# Teaching a Nanobody to Hold a Bacterial Toxin Domain

The target is a polymorphic toxin type 24 domain-containing protein from Streptomyces, and the sequence shown may be one domain of it. The binder is a nanobody. Nothing here was measured in the laboratory: structures and binding outcomes alike are computational predictions.

Target sequence: MPWCGIDLSSATPHSGRFPNSAKPNEVLVRGKHDGSVTAYAVYDDQGLPIKRVDVDPDSKPHGGVPAPHVLETTRNVNPKTGQTFLTWKKMPRPARPDELPQ

Starting binder sequence: QVQLVESGGGLVQAGASLRLSCAASGSTLSSNIERMGWYRQAPGKQRELVAAINVRSGSTNYADSVKGRFTISRDRAKNMVYLQMNSLKPEDTAVYYCNFIRLYEGEIIASWGQGTQVTVSS

Predicted complex (target, then binder):
């Protein structure tokens, strides 16, 4: 019964490059003219990016990892001040079945 | 490193106005701020977004509970952000936090202030 996958029906359409910040807990989705999803980005409760999922299997591989694949942020938090530093990991990973659109 | 300091909080009666200010300082702040915002946290509740402004586009975003009453603005020259709070209600009682998101040397950096208390009595 694990026909899991992300429900993107309430995600916000976005064109072009995904932004460095968005509304708290937002999911932005990019698609083709025919309505198919090509990528989406997930943001945390501060509006900071968690990951980008390149869904289209015809996308070019990143670092030898074919799409569908996931680009993730690494974060460090200063515990005294709460200041948060994010960078994108250089190497993607394969997307999990629960990260693909339904 | 960026330091954020809020001011302008206090105890007021319902229907009153307050203006919060947030000053930012730091050697790396000048050109790379992407978003400025205000969050609040009431006792026993999660921190919530109140208002945010996108620096490049000027677009604003408000919580539904404050639309029409609160206005976010900024001083582009001084790296200041403001929250004008009109028609205050007891439900607005919270600690208000300033937040900046910036891009520096390939990193996305979120900074928070220490918070300023706003208390609205009936």
């Amino acid at each position: 019964m694990p026909w899991c996958g992300i429900d993107l029906s309430s995600a916000t359409p976005h064109s072009g490059r995904f932004p460095n910040s968005a509304k708290p807990n937002e999911v932005l989705v990019r698609g083709k003219h025919d309505g198919s999803v090509t990528a989406y980005a997930v943001y945390d409760d501060q509006g900071l990016p968690i990951k980008r999922v390149d869904v289209d299997p015809d996308s070019k591989p990143h670092g030898g990892v074919p799409a569908p694949h996931v680009l993730e942020t690494t974060r460090n938090v200063n515990p005294k001040t709460g200041q948060t530093f994010l960078t994108w990991k250089k190497m993607p990973r394969p997307a999990r079945p629960d990260e693909l659109p339904q | 490193q960026v330091q954020l300091v809020e001011s302008g909080g206090g105890l007021v009666q319902a229907g009153a106005s307050l203006r919060l200010s947030c000053a930012a300082s730091g050697s790396t702040l000048s050109s790379n701020i992407e978003r400025m915002g205000w969050y609040r946290q009431a006792p026993g509740k999660q921190r919530e977004l109140v208002a945010a402004i996108n620096v490049r586009s000027g677009s604003t975003n408000y919580a539904d509970s404050v639309k029409g009453r609160f206005t976010i603005s900024r001083d582009r020259a001084k790296n200041m952000v403001y929250l004008q709070m009109n028609s205050l209600k007891p439900e607005d009682t919270a600690v208000y936090y300033c937040n900046f998101i910036r891009l520096y040397e390939g990193e996305i950096i979120a900074s928070w202030g220490q918070g300023t208390q706003v208390t609205v009595s009936s």

Residues are numbered sequentially along each chain. In the starting model, the binder's CDR3 lies along a target strand, residues 82 to 88, and pairs with it through two backbone-to-backbone hydrogen bonds: Ile108 to the target's Leu86, and Ala110 to its Thr84. Around them, Ile109 packs on the target's Gln83 and Phe85, and Ile101 on its Ser21 and Leu48. CDR1 reaches the target's loops, where Glu34 hydrogen-bonds to Asn20 and the Arg35 side chain hydrogen-bonds to the backbone of Gln46. In CDR2, Asn61 packs on the target's Lys23. This design is the first current lead.

## 1. Ile101Tyr and Glu107Tyr

This mutant carries two CDR3 substitutions, Ile101Tyr and Glu107Tyr, and it ranks far worse than the current lead in the predictions. Tyr101 still packs on the target's Ser21 and Leu48 and adds a hydrogen bond to the backbone of Gln46, while Tyr107 keeps Glu107's packing on Phe85 and Thr87. Nearby, however, Ala110 loses its packing on the target's Leu48 and Trp112 its hydrogen bond to Gln46. The larger rings may disturb these neighbours. The lead is unchanged.

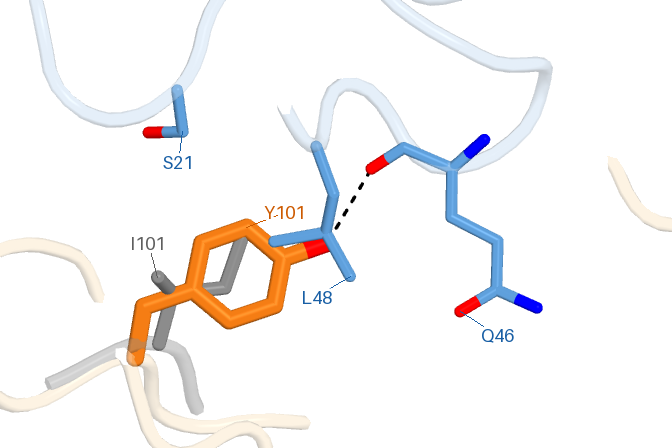
Close-up of Ile101Tyr, with the old side chain in gray, the new one in orange and the target's Ser21, Gln46 and Leu48 in blue. The close-ups each come from a single predicted structure, whose polar contacts are dashed; the text counts only contacts that most of the models share.

## 2. Arg35Leu and Leu103Tyr

Arg35Leu in CDR1 joins Leu103Tyr in CDR3, and the pair is predicted to diminish binding by a large margin. Arg35 begins with a side-chain hydrogen bond to the backbone of the target's Gln46; Leu103 only brushes Asn20. The mutant yields no reliable pose, so its new contacts are unknown. Leucine cannot make a side-chain hydrogen bond, which may contribute. The current lead stays.

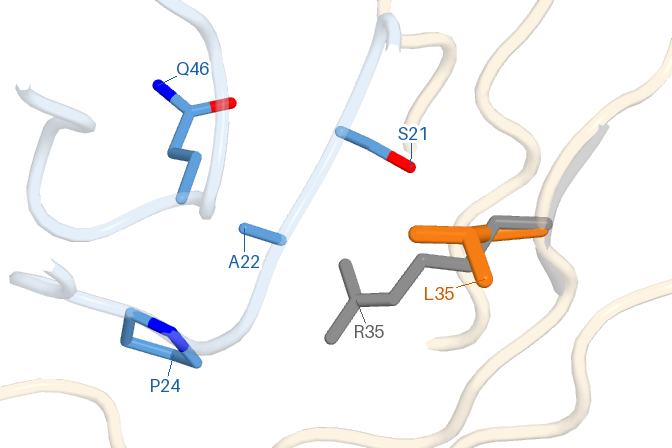
Arg35Leu laid onto the earlier design's pose, with the target's Ser21, Ala22, Pro24 and Gln46.

## 3. Arg35Trp and Ile109Tyr

Here Arg35Trp is paired with Ile109Tyr in CDR3. The modelled interface deteriorates greatly, and again no dependable pose emerges. The lead's Arg35 bonds to the backbone of the target's Gln46, while Ile109 packs on Gln83 and Phe85. Tryptophan is large but uncharged, so the loss of arginine's positive charge is one plausible factor. The two substitutions cannot be separated, and neither is carried forward.

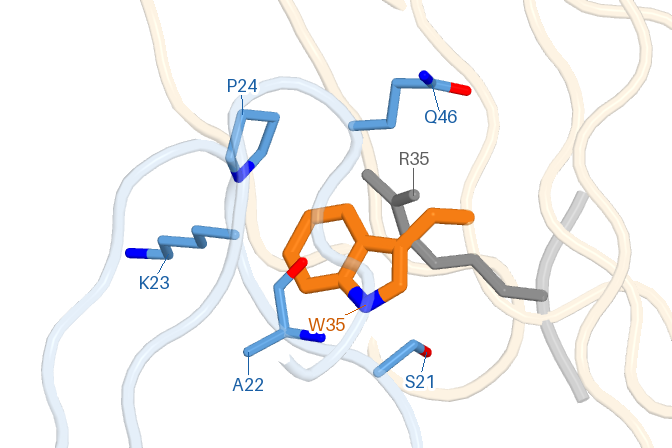
Close-up of Arg35Trp near the target's Ser21, Ala22, Lys23, Pro24 and Gln46.

## 4. Ile101Leu and Ile109Met

Two conservative CDR3 substitutions, Ile101Leu and Ile109Met, make up this mutant. It ranks far worse in the predictions than the current lead, which remains in place. Ile101 packs on the target's Ser21 and Leu48, and Ile109 on its Gln83 and Phe85; the model gives no trustworthy replacement contacts. Both new side chains are still hydrophobic, so side-chain shape may matter here as well as greasiness.

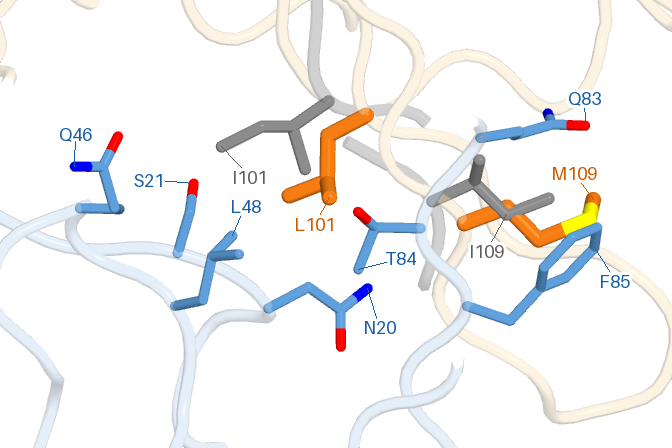
Close-up of Ile101Leu and Ile109Met, with the target's Asn20, Ser21, Gln46, Leu48, Gln83, Thr84 and Phe85.

## 5. Glu34Lys and Leu103Val

Glu34Lys reverses a charge in CDR1, and Leu103Val trims a CDR3 side chain. Together they are predicted to diminish binding severely. In the lead, Glu34 hydrogen-bonds to and packs on the target's Asn20, which Leu103 barely reaches. No pose can be trusted for the mutant, but the switch from negative to positive charge is the more drastic chemical change. The lead holds.

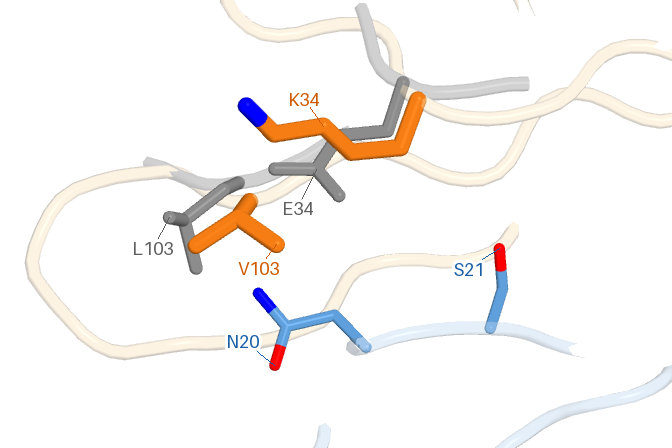
Close-up of Glu34Lys and Leu103Val beside the target's Asn20 and Ser21.

## 6. Glu34Asp and Gly106Asp

This mutant combines Glu34Asp in CDR1 with Gly106Asp in CDR3, and it ranks better than the current lead in the predictions. Asp34 gives up Glu34's contacts with the target's Asn20 and hydrogen-bonds to Ser21 instead, while the binder's Leu103 now packs on Asn20. Residue 106 stays at the margin, close to the target's Leu86 and Thr87 before and after. The shorter acid keeps its negative charge and may suit Ser21, though Gly106Asp could also contribute. Both substitutions enter the new current lead.

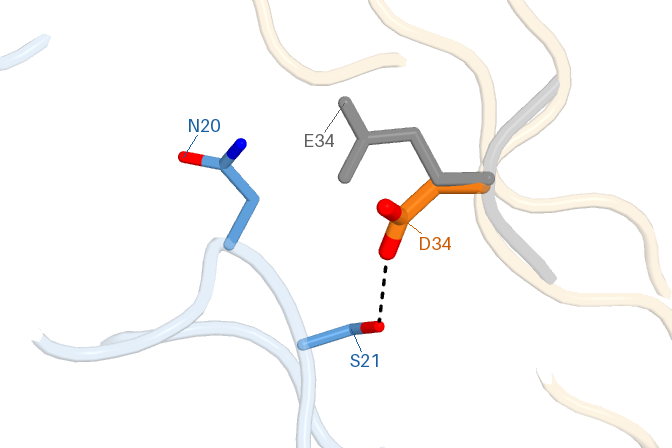
Close-up of Glu34Asp with the target's Asn20 and Ser21.

## 7. Arg35Phe and Ala110Thr

Arg35Phe is tried alongside Ala110Thr in CDR3, and the modelled interface deteriorates by a wide margin. In the current lead, Arg35 packs on the target's Ala22 and hydrogen-bonds to its backbone. Ala110 packs on Leu48 and pairs backbone to backbone with Thr84. The mutant's pose is too uncertain to show what replaces these contacts. Phenylalanine, like the earlier replacements at this position, lacks arginine's charge. The lead does not change.

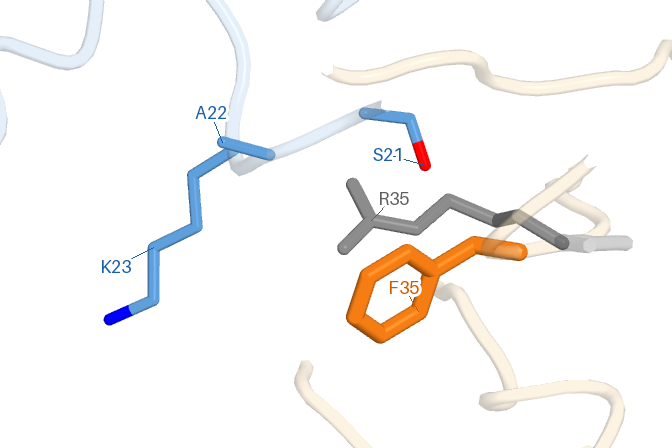
Arg35Phe laid onto the earlier design's pose, with the target's Ser21, Ala22 and Lys23.

## 8. Asp34Thr and Ile108Asp

With Asp34Thr in CDR1 and Ile108Asp in CDR3, the mutant is predicted to bind far less well than the current lead. Asp34 had hydrogen-bonded to the target's Ser21; Ile108 had packed on Asn20 and Pro49 and paired through its backbone with Leu86. No convincing pose results. Placing a charge where a hydrophobic side chain packs is a likely penalty, but Asp34Thr also removes one from CDR1. The lead survives intact.

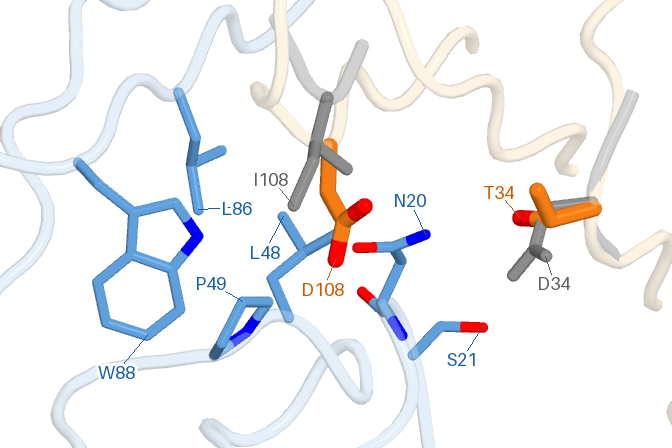
Ile108Asp and Asp34Thr laid onto the earlier design's pose, with the target's Asn20, Ser21, Leu48, Pro49, Leu86 and Trp88.

## 9. Asp34Ser and Ile101Thr

Asp34Ser and Ile101Thr replace a CDR1 acid and a CDR3 hydrophobe with small polar residues. Predicted binding diminishes greatly. The lead's Asp34 hydrogen-bonds to the target's Ser21, and Ile101 packs on Ser21 and Leu48, but the mutant settles into no reliable pose. Serine lacks aspartate's charge and threonine is less hydrophobic than isoleucine; either loss could matter. Neither substitution is kept.

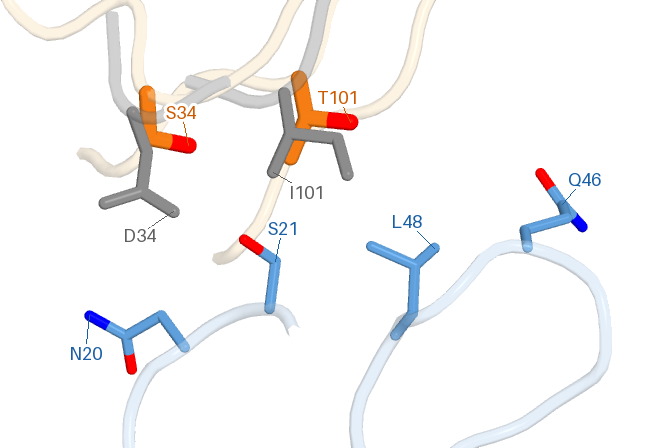
Close-up of Ile101Thr and Asp34Ser, with the target's Asn20, Ser21, Gln46 and Leu48.

## 10. Ile101Leu and Ser111His

Ile101Leu returns, now with Ser111His at the end of CDR3, and the mutant ranks far worse in the predictions. Leu101 packs on the target's Leu48 but no longer on Ser21. His111 preserves Ser111's hydrogen bond to Gln83 and packs on it too. Elsewhere, Asp34 loses its hydrogen bond to the target's Ser21, Tyr39 its packing on Pro24 and Glu107 its packing on Thr87. Leucine's different branching may fit this spot less well. The current lead stands.

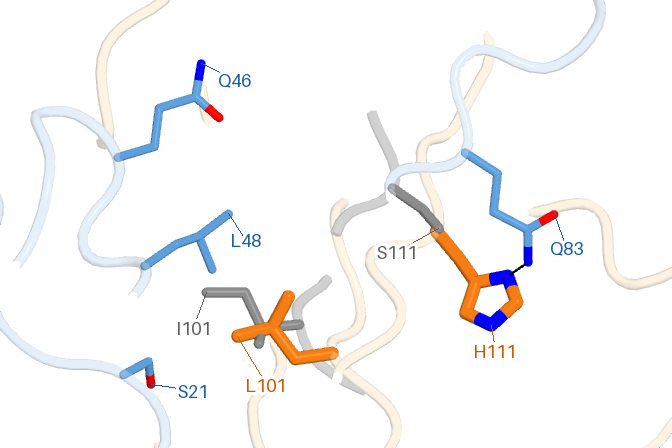
Close-up of Ile101Leu and Ser111His, with the target's Ser21, Gln46, Leu48 and Gln83.

## 11. Glu107Gln and Ala110Leu

Both substitutions, Glu107Gln and Ala110Leu, lie in CDR3, and together they are predicted to boost binding. Leu110 packs on the target's Gln46 as well as Leu48 and retains the backbone pairing with Thr84. Gln107 keeps its packing on Phe85 but loses Thr87. Arg35 gains a hydrogen bond to the backbone of Gln46, although Ile101's packing on Ser21 and Trp112's hydrogen bond to Gln46 disappear. Leucine's larger hydrophobic surface plausibly helps, but the credit remains shared. This mutant becomes the current lead.

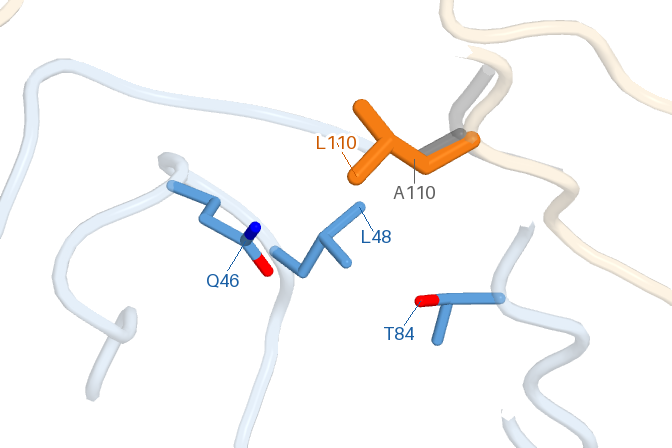
Close-up of Ala110Leu, with the target's Gln46, Leu48 and Thr84.

## 12. Arg35Tyr and Ile101Ala

Arg35Tyr and Ile101Ala send the mutant far below the current lead in predicted ranking. Arg35 now hydrogen-bonds to the backbone of both Ala22 and Gln46 on the target, and Ile101 packs on Leu48. The mutant has no dependable pose. Tyrosine can hydrogen-bond but carries no positive charge, and alanine offers much less hydrophobic surface than isoleucine. The lead is retained.

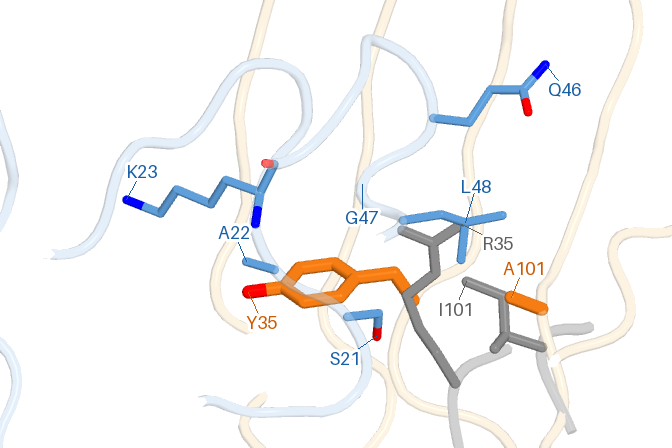
Close-up of Arg35Tyr and Ile101Ala, with the target's Ser21, Ala22, Lys23, Gln46, Gly47 and Leu48.

## 13. Asn61Trp and Leu110Ile

Asn61Trp in CDR2 accompanies Leu110Ile in CDR3, and the modelled interface deteriorates sharply. Trp61 packs on the target's Lys23, as Asn61 did, and also on Pro24. Ile110 keeps the backbone pairing with Thr84 and packs on Leu48, Thr84 and Leu86, but not on Gln46. Ile108 also stops packing on Asn20, and Trp112 on Gln46. Isoleucine's branching may shift the local packing, yet extra contacts clearly do not guarantee a better ranking. The lead remains.

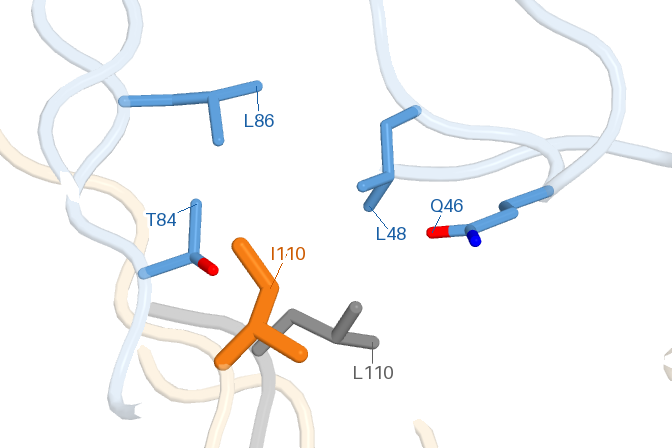
Close-up of Leu110Ile, with the target's Gln46, Leu48, Thr84 and Leu86.

## 14. Asn61Ser and Ile109Val

Asn61Ser and Ile109Val both shorten side chains, and the mutant ranks worse in the predictions, though not drastically so. Ser61 still packs on the target's Lys23, and Val109 on Gln83 and Phe85. Ile101 even regains packing on Ser21, and Gln107 gains a hydrogen bond to Thr87. The listed contacts therefore do not explain the decline; reduced side-chain bulk is only a possibility. The current lead is kept.

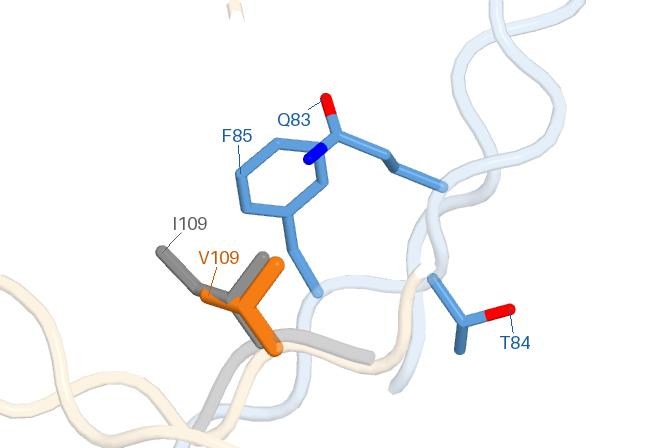
Close-up of Ile109Val, with the target's Gln83, Thr84 and Phe85.

## 15. Ile101Leu and Leu110Ile

Ile101Leu and Leu110Ile exchange the two hydrophobic shapes at neighbouring parts of the interface, and predicted binding diminishes greatly. Leu101 only grazes the target's Asn20, Ser21 and Leu48. Ile110 packs on Leu48 and Thr84 and keeps its backbone bond to Thr84, but loses Gln46. Gln107 gains a hydrogen bond to Thr87, while Asp34 loses its bond to Ser21 and Trp112 its packing on Gln46. As hydrophobicity is largely unchanged, shape is the likelier issue. The lead stays put.

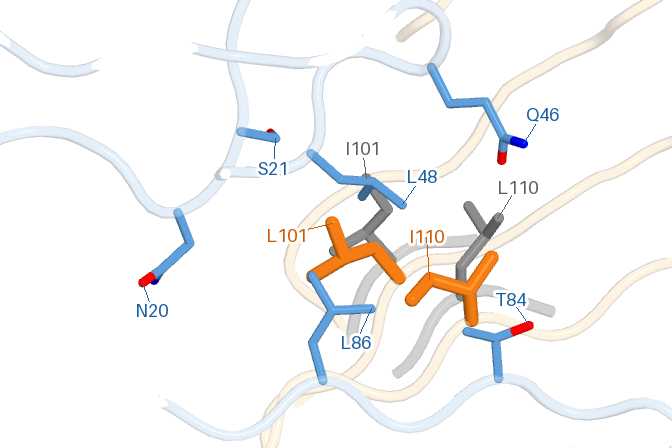
Close-up of Leu110Ile and Ile101Leu, with the target's Asn20, Ser21, Gln46, Leu48, Thr84 and Leu86.

## 16. Arg35Leu and Ser111Thr

Arg35Leu is now coupled with Ser111Thr, and the mutant ranks worse than the current lead in the predictions. Leu35 packs on the target's Ser21 but loses Arg35's hydrogen bonds to the backbone of Ala22 and Gln46. Thr111 keeps the bond to Gln83. Asp34 and Ile101 gain contacts with Ser21, yet Tyr39 loses its bond to the backbone of Gln46. The lost polar contacts plausibly outweigh the gains. The lead is unaltered.

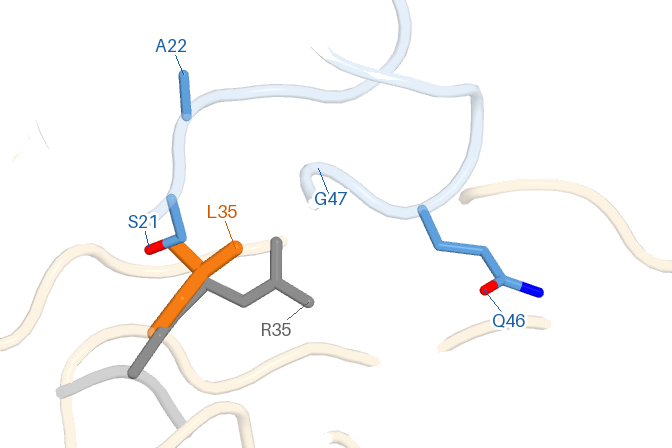
Close-up of Arg35Leu, with the target's Ser21, Ala22, Gln46 and Gly47.

## 17. Asn54Trp and Ser111Asp

Asn54Trp in CDR2 is combined with Ser111Asp in CDR3, and the mutant is predicted to boost binding. Asn54 barely meets the target's Ser21, whereas Trp54 hydrogen-bonds to it and packs on Ala22 and Lys23. Asp111 maintains the hydrogen bond to Gln83, and Ile101 regains packing on Ser21. Tryptophan's large aromatic surface may account for part of the gain, but Ser111Asp could share in it. Both substitutions are carried into the current lead.

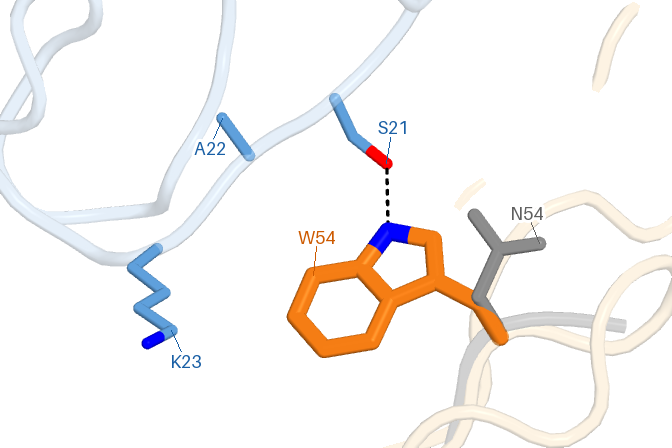
Close-up of Asn54Trp, with the target's Ser21, Ala22 and Lys23.

## The final design

The last mutant is the overall best, and it ranks far better than the starting design in the predictions. It carries Glu34Asp, Asn54Trp, Gly106Asp, Glu107Gln, Ala110Leu and Ser111Asp, and its modelled interface is confident.

Final binder sequence: QVQLVESGGGLVQAGASLRLSCAASGSTLSSNIDRMGWYRQAPGKQRELVAAIWVRSGSTNYADSVKGRFTISRDRAKNMVYLQMNSLKPEDTAVYYCNFIRLYEDQIILDWGQGTQVTVSS

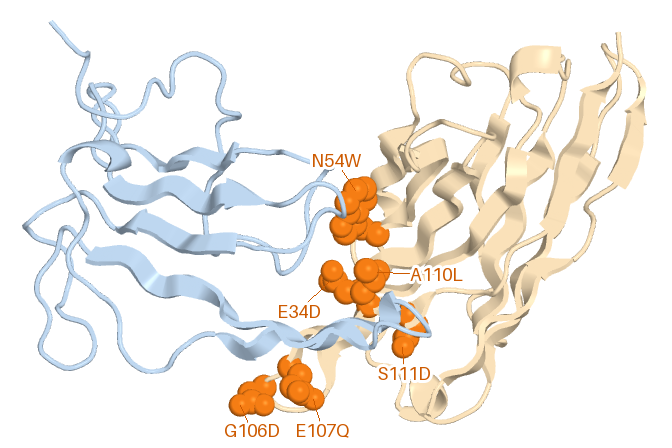
The whole final complex, with the target in pale blue, the binder in pale orange and the side chains that differ from the start as orange spheres.

## What this target wants from a binder

Every mutant changes two residues, so these lessons are what the predictions favor, not proof of single effects. The core is CDR3 against the target's strand. Binder positions 101, 108 and 109 favor isoleucine: every replacement tried there appears in a mutant that ranks worse, even when it stays hydrophobic. Position 110 favors leucine over the starting alanine, while threonine and isoleucine appear only in losing pairs.

In CDR1, position 34 favors a short acid facing the target's Ser21; lysine, threonine and serine all accompany large declines. Position 35 favors arginine, whose side chain reaches the loop backbone, and no uncharged replacement fares well.

At the edges, tryptophan at position 54 suits the loop around Ser21 to Lys23, but tryptophan at 61 appears in a poor mutant despite touching Lys23. Aspartate at 111 and glutamine at 107 are supported only within successful pairs, as is aspartate at 106, whose contacts explain little. Avoid giving up Arg35, burying charge at 108 or reshaping the isoleucines, and do not judge a design by added contacts alone.